# Interface mutations in a nanobody designed against RuvC

The starting design was a 119-residue nanobody modelled against the crossover junction endodeoxyribonuclease RuvC from the Parcubacteria group, with all three complementarity-determining regions (CDRs) resting on the target. All structures and outcomes described here were computed, and none was measured experimentally.

Target sequence: MKILGIDPGTHRIGYGLILRKNGLKPVAYGVIEIQEGSILIAAEQFQKLLEKLKPNLVAVEKLFFSKNRKTALSVAQTRGILMLKILENKIPLVEYGPMEIKQAVTGYGLSDKKAVSFMVKRFLNMPEISGYDDASDALAIAITAANRIHLNNNL

Starting design: QVQLVESGGGVVQPGRSLRLSCAASGFTFSVFAMGWYRQAPGKQRELVAYINIFGSYTRYADSVKGRFTISRDNSKNTMYLQMNSLKPEDTAVYYCARQGGERQFPDYWGQGTQVTVSS

In silico complex, binder last:
Amino acid sequence: MKILGIDPGTHRIGYGLILRKNGLKPVAYGVIEIQEGSILIAAEQFQKLLEKLKPNLVAVEKLFFSKNRKTALSVAQTRGILMLKILENKIPLVEYGPMEIKQAVTGYGLSDKKAVSFMVKRFLNMPEISGYDDASDALAIAITAANRIHLNNNL
Amino acid sequence: QVQLVESGGGVVQPGRSLRLSCAASGFTFSVFAMGWYRQAPGKQRELVAYINIFGSYTRYADSVKGRFTISRDNSKNTMYLQMNSLKPEDTAVYYCARQGGERQFPDYWGQGTQVTVSS
């Protein structure tokens, strides 16, 4: 089962694809660069990503309002476009809160980003990476879905 | 096992061109962003060029803009760096690197290929 985590940002869409088969394995991760206000380009690039990765499930973080209203509106717009593309492709979509994701990955719902990034790499047996890590949040979302959905292998 | 193998380095005169290649194996090349880095003697390793998974987004160090072009051929699992109008300041070891994103530090590196620009 391939699970795709998506973390939309102002200028980037973080993605992380994991395979759940006798454990969790990273298949792909990175970012798609977008221009604010370039709705058609973002939709086209995300459609191409879905065609390359062919996920069985997409997971996203629930929208969280920030103090910066312009950033929040831009992220909400991008998120809406991505959710539309997921639904058009008839791929199951699940959402998780920020604390749910932190709890699922670190065991503690108030963990910082460094703790989340560290545990993502341990879960996925990935090398330690210094510096900025745009993909870790998307992978954390995918891990959360993998841990939450295992009980219902329905046909 | 992830492997990145650079080729195409050498010694050239100023103003000439070289094309570097990076052959990738041991992973799905088409779903990872890639970068070219260089390290001159006594300096830190620096990003030269970045390319996303589609080849639709690229970024260059200011010192190479207009002279260098990064590209990729996902069907051949190969990334390229076309280096035109080479200067002595371009003398360095050039590394192929796998990245998760433009700002992300690479998780895998090649062994490097030497480029020397001298008259």

Residues are numbered sequentially along each chain, without an antibody numbering scheme. In CDR1, V31 and F32 lay against target A28, Y29 and L53. CDR2 placed F54 on the target helix spanning Q45 to K52 and gathered Y50, N52 and Y57 around target E33. In CDR3, R98 and D107 hydrogen-bonded to target Y29, R103 formed a salt bridge with target D134, and other residues covered the target loop from P127 to D133.

## V31F

Relative to the starting design, V31F greatly improved predicted binding. The phenylalanine kept valine's backbone hydrogen bond to target Y15 and its packing against A28 and L53, while also reaching target V27 and K52. Binder S30 and I53 gained contacts with that lysine too. The larger ring probably covered this mostly nonpolar patch more completely, and the mutation was carried forward.

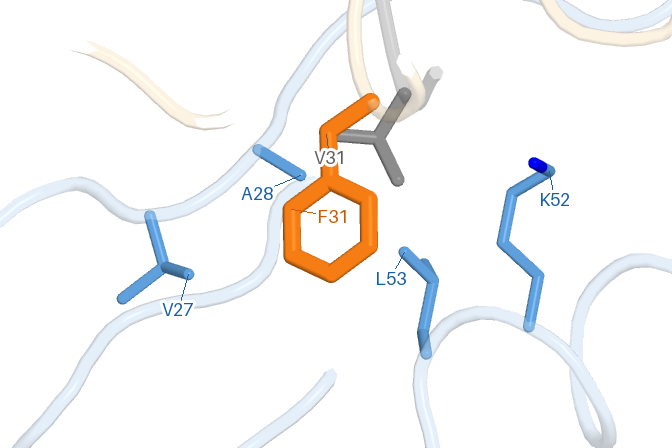
V31F, with the old side chain in gray, the new one in orange and target V27, A28, K52 and L53 in blue. Here and below, any dashes link polar atoms that lie close in one sampled model; the text goes by what most predictions agree on, which may be fewer bonds.

## S30D

S30D seemed neutral for predicted binding. A backbone hydrogen bond from this CDR1 position to target K52 gave way to a salt bridge with the same residue, perhaps an even exchange. S30 was retained.

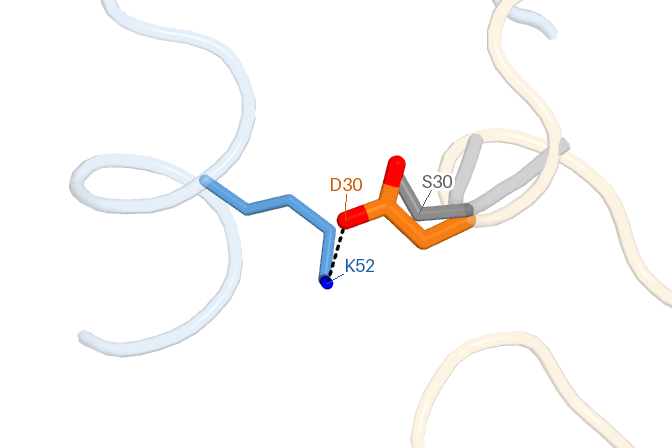
S30D beside target K52.

## G101Y

G101Y was predicted to be a large setback. This CDR3 glycine had only grazed target V31, and the mutant could not be placed reliably. The loop may need glycine's small size or backbone freedom here, and G101 stayed.

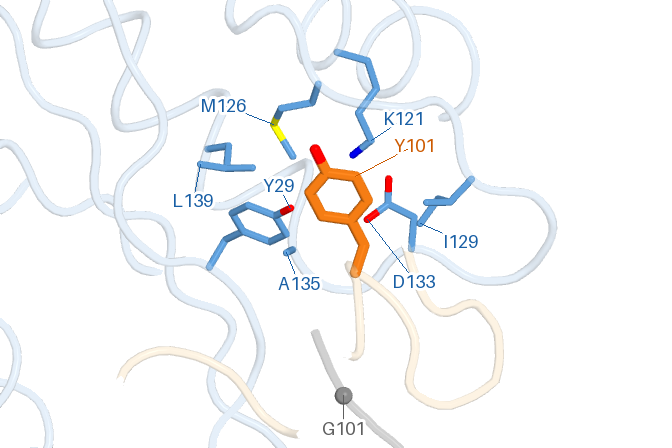
The G101Y mutant laid onto the earlier pose, near target Y29, M126, I129, D133 and A135.

## F31Y

For F31Y, the computed binding was weaker. Tyrosine kept the contacts of phenylalanine, while binder S30 lost its hydrogen bond to target K52 and binder F54 gained contact with target Q45. The added hydroxyl may have been poorly suited to a nonpolar patch, and F31 was kept.

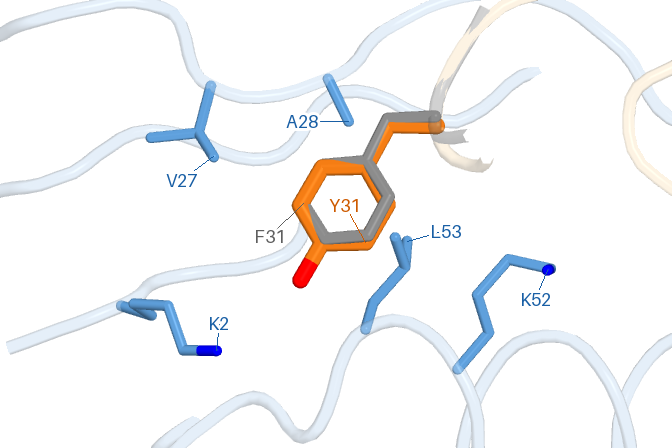
F31Y among target K2, V27, A28, K52 and L53.

## F31W/D107Y/Y108R

With F31W/D107Y/Y108R, predicted binding deteriorated sharply relative to the best design so far. W31 hydrogen-bonded to the backbone of target K52 but lost the bond to target Y15. In CDR3, Y107 gave up the hydrogen bond to target Y29 and leaned on target P127, which binder R108 no longer held. Any of these losses could have mattered, and the mutant was set aside.

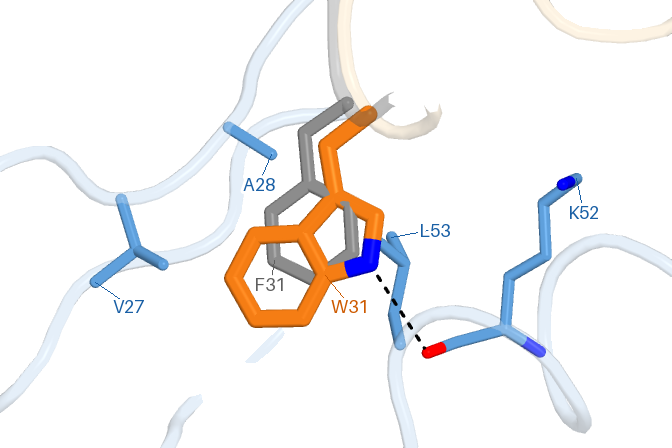
F31W with target V27, A28, K52 and L53.

## S56D/Q99G/F105A

S56D/Q99G/F105A appeared to help predicted binding greatly. In CDR2, S56 had only brushed the target helix, whereas D56 hydrogen-bonded to its Q45 and formed a salt bridge with its K48. In CDR3, the loosely engaged F105 became an alanine that settled against target G131 and made a backbone hydrogen bond with target Y132. Position 99 had no stable contact before or after.

Binder E102 also gained a salt bridge with target R12, and binder R103 a backbone bond with target D134, although the bonds from binder N52 and G100 to target E33 and V31 disappeared. Smaller side chains may have let CDR3 reseat, but no mutation was tested alone. All three joined V31F in the best design so far.

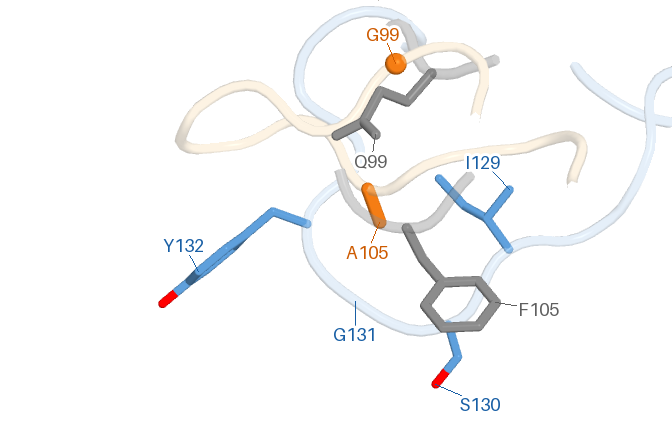
F105A and Q99G with target I129, S130, G131 and Y132.

## F31E/F32I/E102Y

F31E/F32I/E102Y was likely a major setback, as modelled, and was not kept. No dependable pose emerged. The mutations put a charge where F31 had packed, removed the F32 ring from target V27 to Y29, and eliminated the acid paired with target R12, so several causes were plausible.

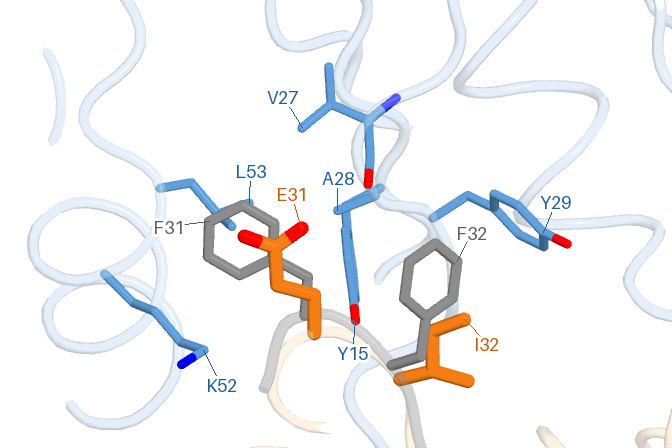
F31E and F32I with target Y15, V27, A28, Y29, K52 and L53.

## Y57I/R98E/E102R

Much weaker binding was computed for Y57I/R98E/E102R, which was discarded. The original residues had contacted target E33, Y29 and R12, respectively, but the mutant's placement was too uncertain to assign new contacts. Repulsion between binder R102 and target R12 was one possible contributor.

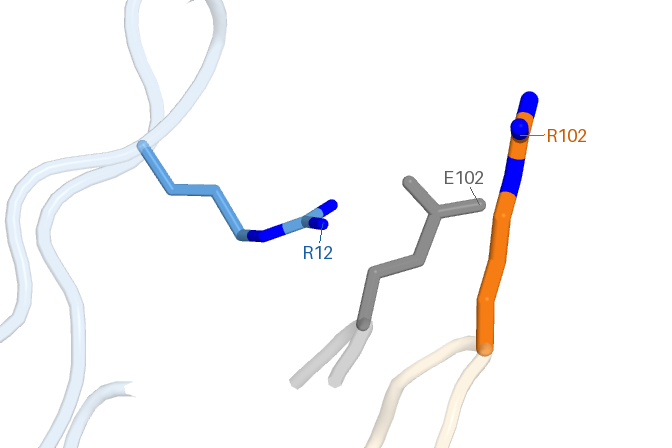
E102R beside target R12.

## F32Y/Y57H/A105V

Compared with the best design so far, F32Y/Y57H/A105V worsened predicted binding severely and was dropped. All three positions kept their partners, while Y32 added a hydrogen bond to the backbone of target V27 and V105 added packing against target Y132. Only binder Q104 lost contacts, with target D133 and D134, so the interface did not readily explain so large a decline.

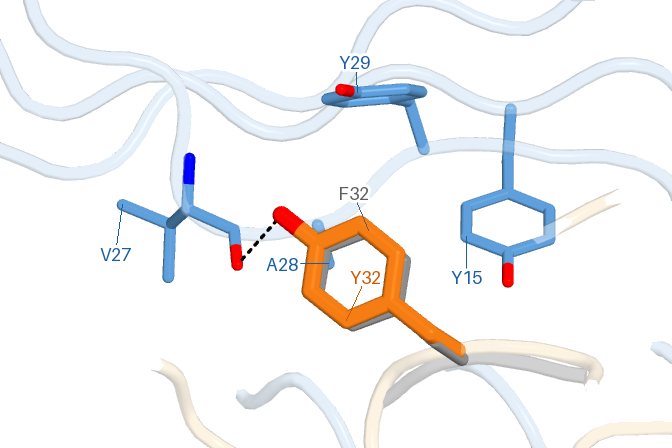
F32Y with target Y15, V27, A28 and Y29.

## F31R/F54R/R98Y

F31R/F54R/R98Y seemed to hurt predicted binding badly and was not pursued. The mutant had no trustworthy pose. Arginines probably suited neither the patch under binder F31 nor that under F54, which included target I32 and L49, and replacing binder R98 may have cost the bond to target Y29.

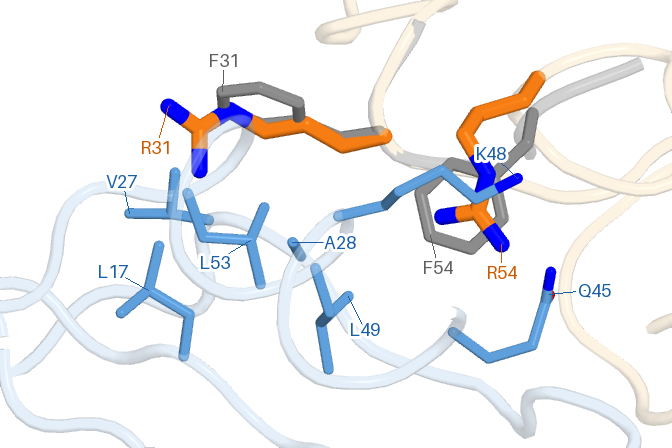
F31R and F54R laid onto the earlier pose, near target V27, A28, Q45, K48, L49 and L53.

## I53L

I53L was predicted to be an improvement. The CDR2 isoleucine had touched target Y15, I32 and K52, whereas leucine touched only K52. Binder Y57 gained target Q35, but binder S30 lost its bond to target K52 and binder F54 lost target I32. These contacts did not account for the gain. L53 was carried forward.

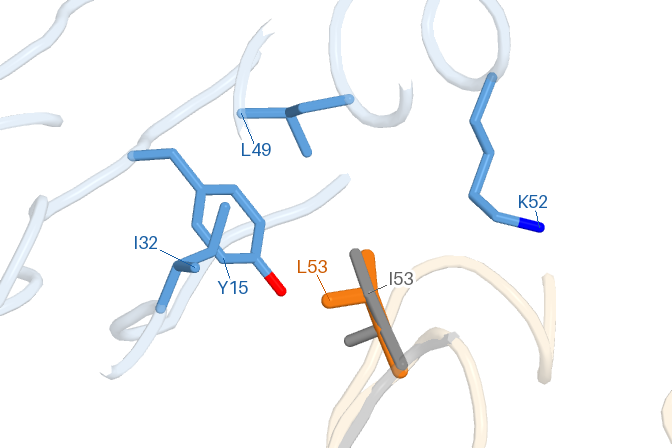
I53L with target Y15, I32, L49 and K52.

## F32I

The computation gave weaker binding for F32I. Phenylalanine had lain across target V27, A28 and Y29, while isoleucine merely skimmed target Y15 and Y29. A shorter, branched side chain apparently could not cover the strand as the ring did, and F32 remained.

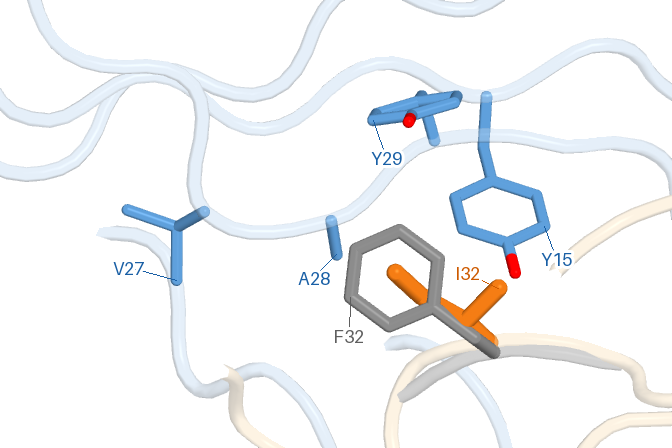
F32I with target Y15, V27, A28 and Y29.

## R103K

With R103K, predicted binding persisted essentially unchanged. Lysine lost the salt bridge to target D134 but preserved the backbone bond to it and the packing against target R12, Y132 and D134. The salt bridge was perhaps dispensable, though new contacts from binder N52 and E102 may have compensated. R103 was retained.

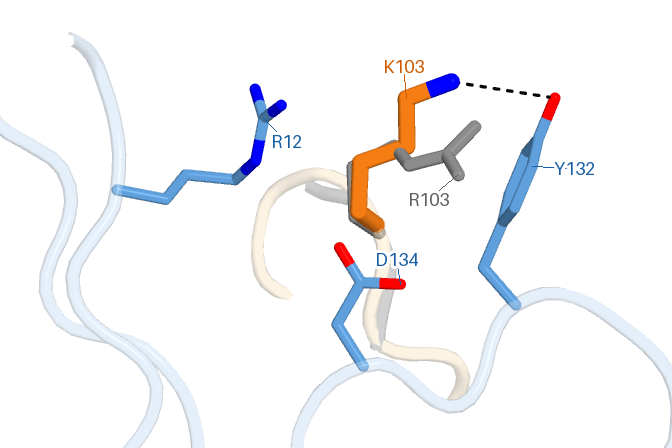
R103K with target R12, Y132 and D134.

## R103V

R103V appeared to impair predicted binding and was not adopted. Valine touched only target R12, and neighbouring binder Q104 lost its hydrogen bonds to target D133 and D134. Together with the lysine mutant, this suggested that a long side chain, possibly aided by positive charge, held this part of CDR3 in place.

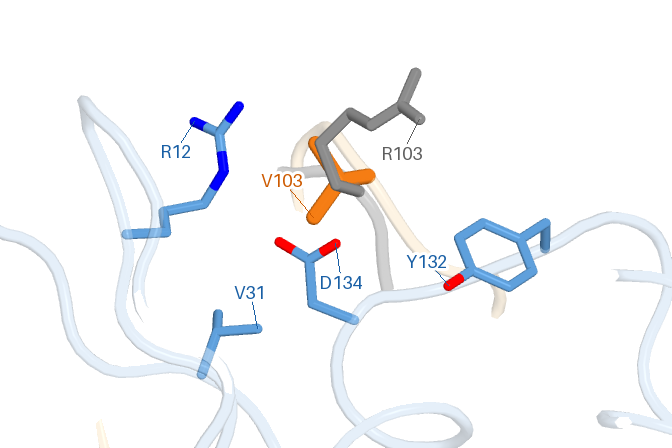
R103V with target R12, V31, Y132 and D134.

## Y108L

Y108L was likely a wash for predicted binding. Leucine lost tyrosine's contact with target P127, amid mixed gains and losses elsewhere, suggesting that this contact was peripheral. Y108 stayed.

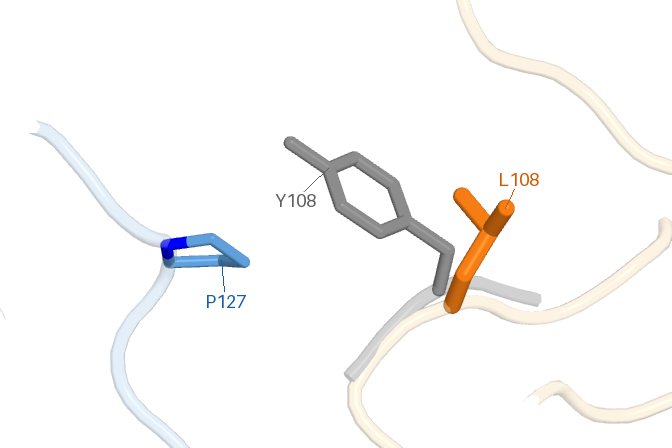
Y108L beside target P127.

## N52L/D107F/Y108F

For N52L/D107F/Y108F, the computed binding was far weaker. The nanobody adopted a different pose: position 52, formerly close to target Q45, now rested on target T106 and M119, and positions 107 and 108 left target Y29 and P127. Losing the D107 hydrogen bond may have contributed, but it was not tested separately. The mutant was set aside.

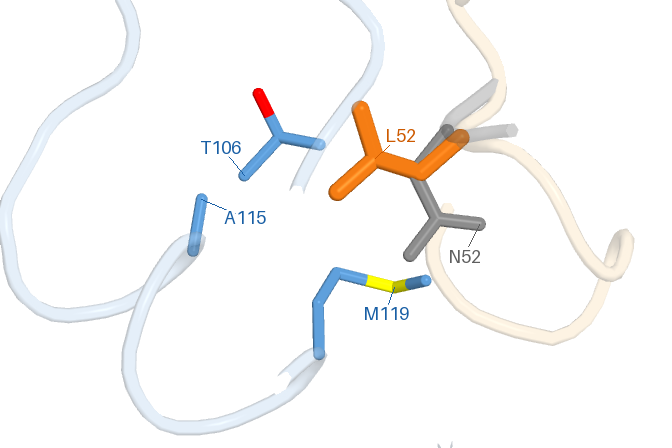
N52L, with the old binder laid onto the new pose, near target T106, A115 and M119.

## The final design and the target's preferences

The best design overall was V31F/I53L/S56D/Q99G/F105A. It was predicted to bind far better than the start, with a confidently modelled interface.

Final design: QVQLVESGGGVVQPGRSLRLSCAASGFTFSFFAMGWYRQAPGKQRELVAYINLFGDYTRYADSVKGRFTISRDNSKNTMYLQMNSLKPEDTAVYYCARGGGERQAPDYWGQGTQVTVSS

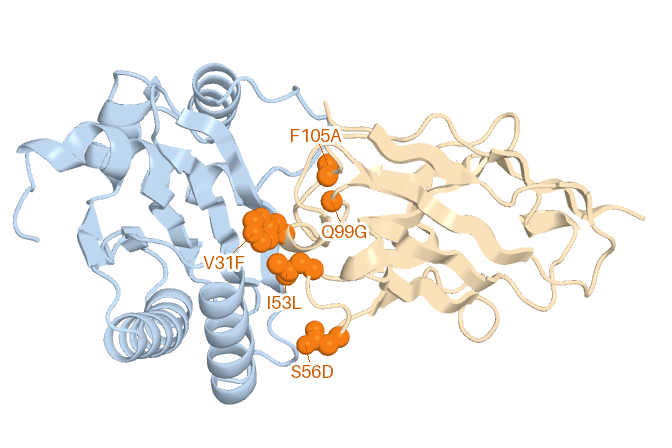
The final complex, with the target in pale blue, the binder in pale orange and side chains that differ from the start as orange spheres.

The predictions favored phenylalanine at binder positions 31 and 32, covering target V27 to Y29, K52 and L53. Valine and tyrosine were poorer at 31, as was isoleucine at 32. Along the target's Q45 to K52 helix, the favored arrangement combined binder L53, a ring at 54 and an acid at 56 facing target K48.

In CDR3, the predictions favored glycine at 101 and a long, basic side chain at 103. The best design also paired E102 with target R12, bonded R98 and D107 to target Y29, and laid Q104 and a small A105 along target G131 to A135. Support for D56, G99 and A105 applied only to the group. Binder positions 30 and 108 each tolerated the single mutation tried. The predictions disfavored bulk at 101, a short branched residue at 103, and combinations that put charge at 31 or 54 or replaced the polar partners of target R12 and Y29.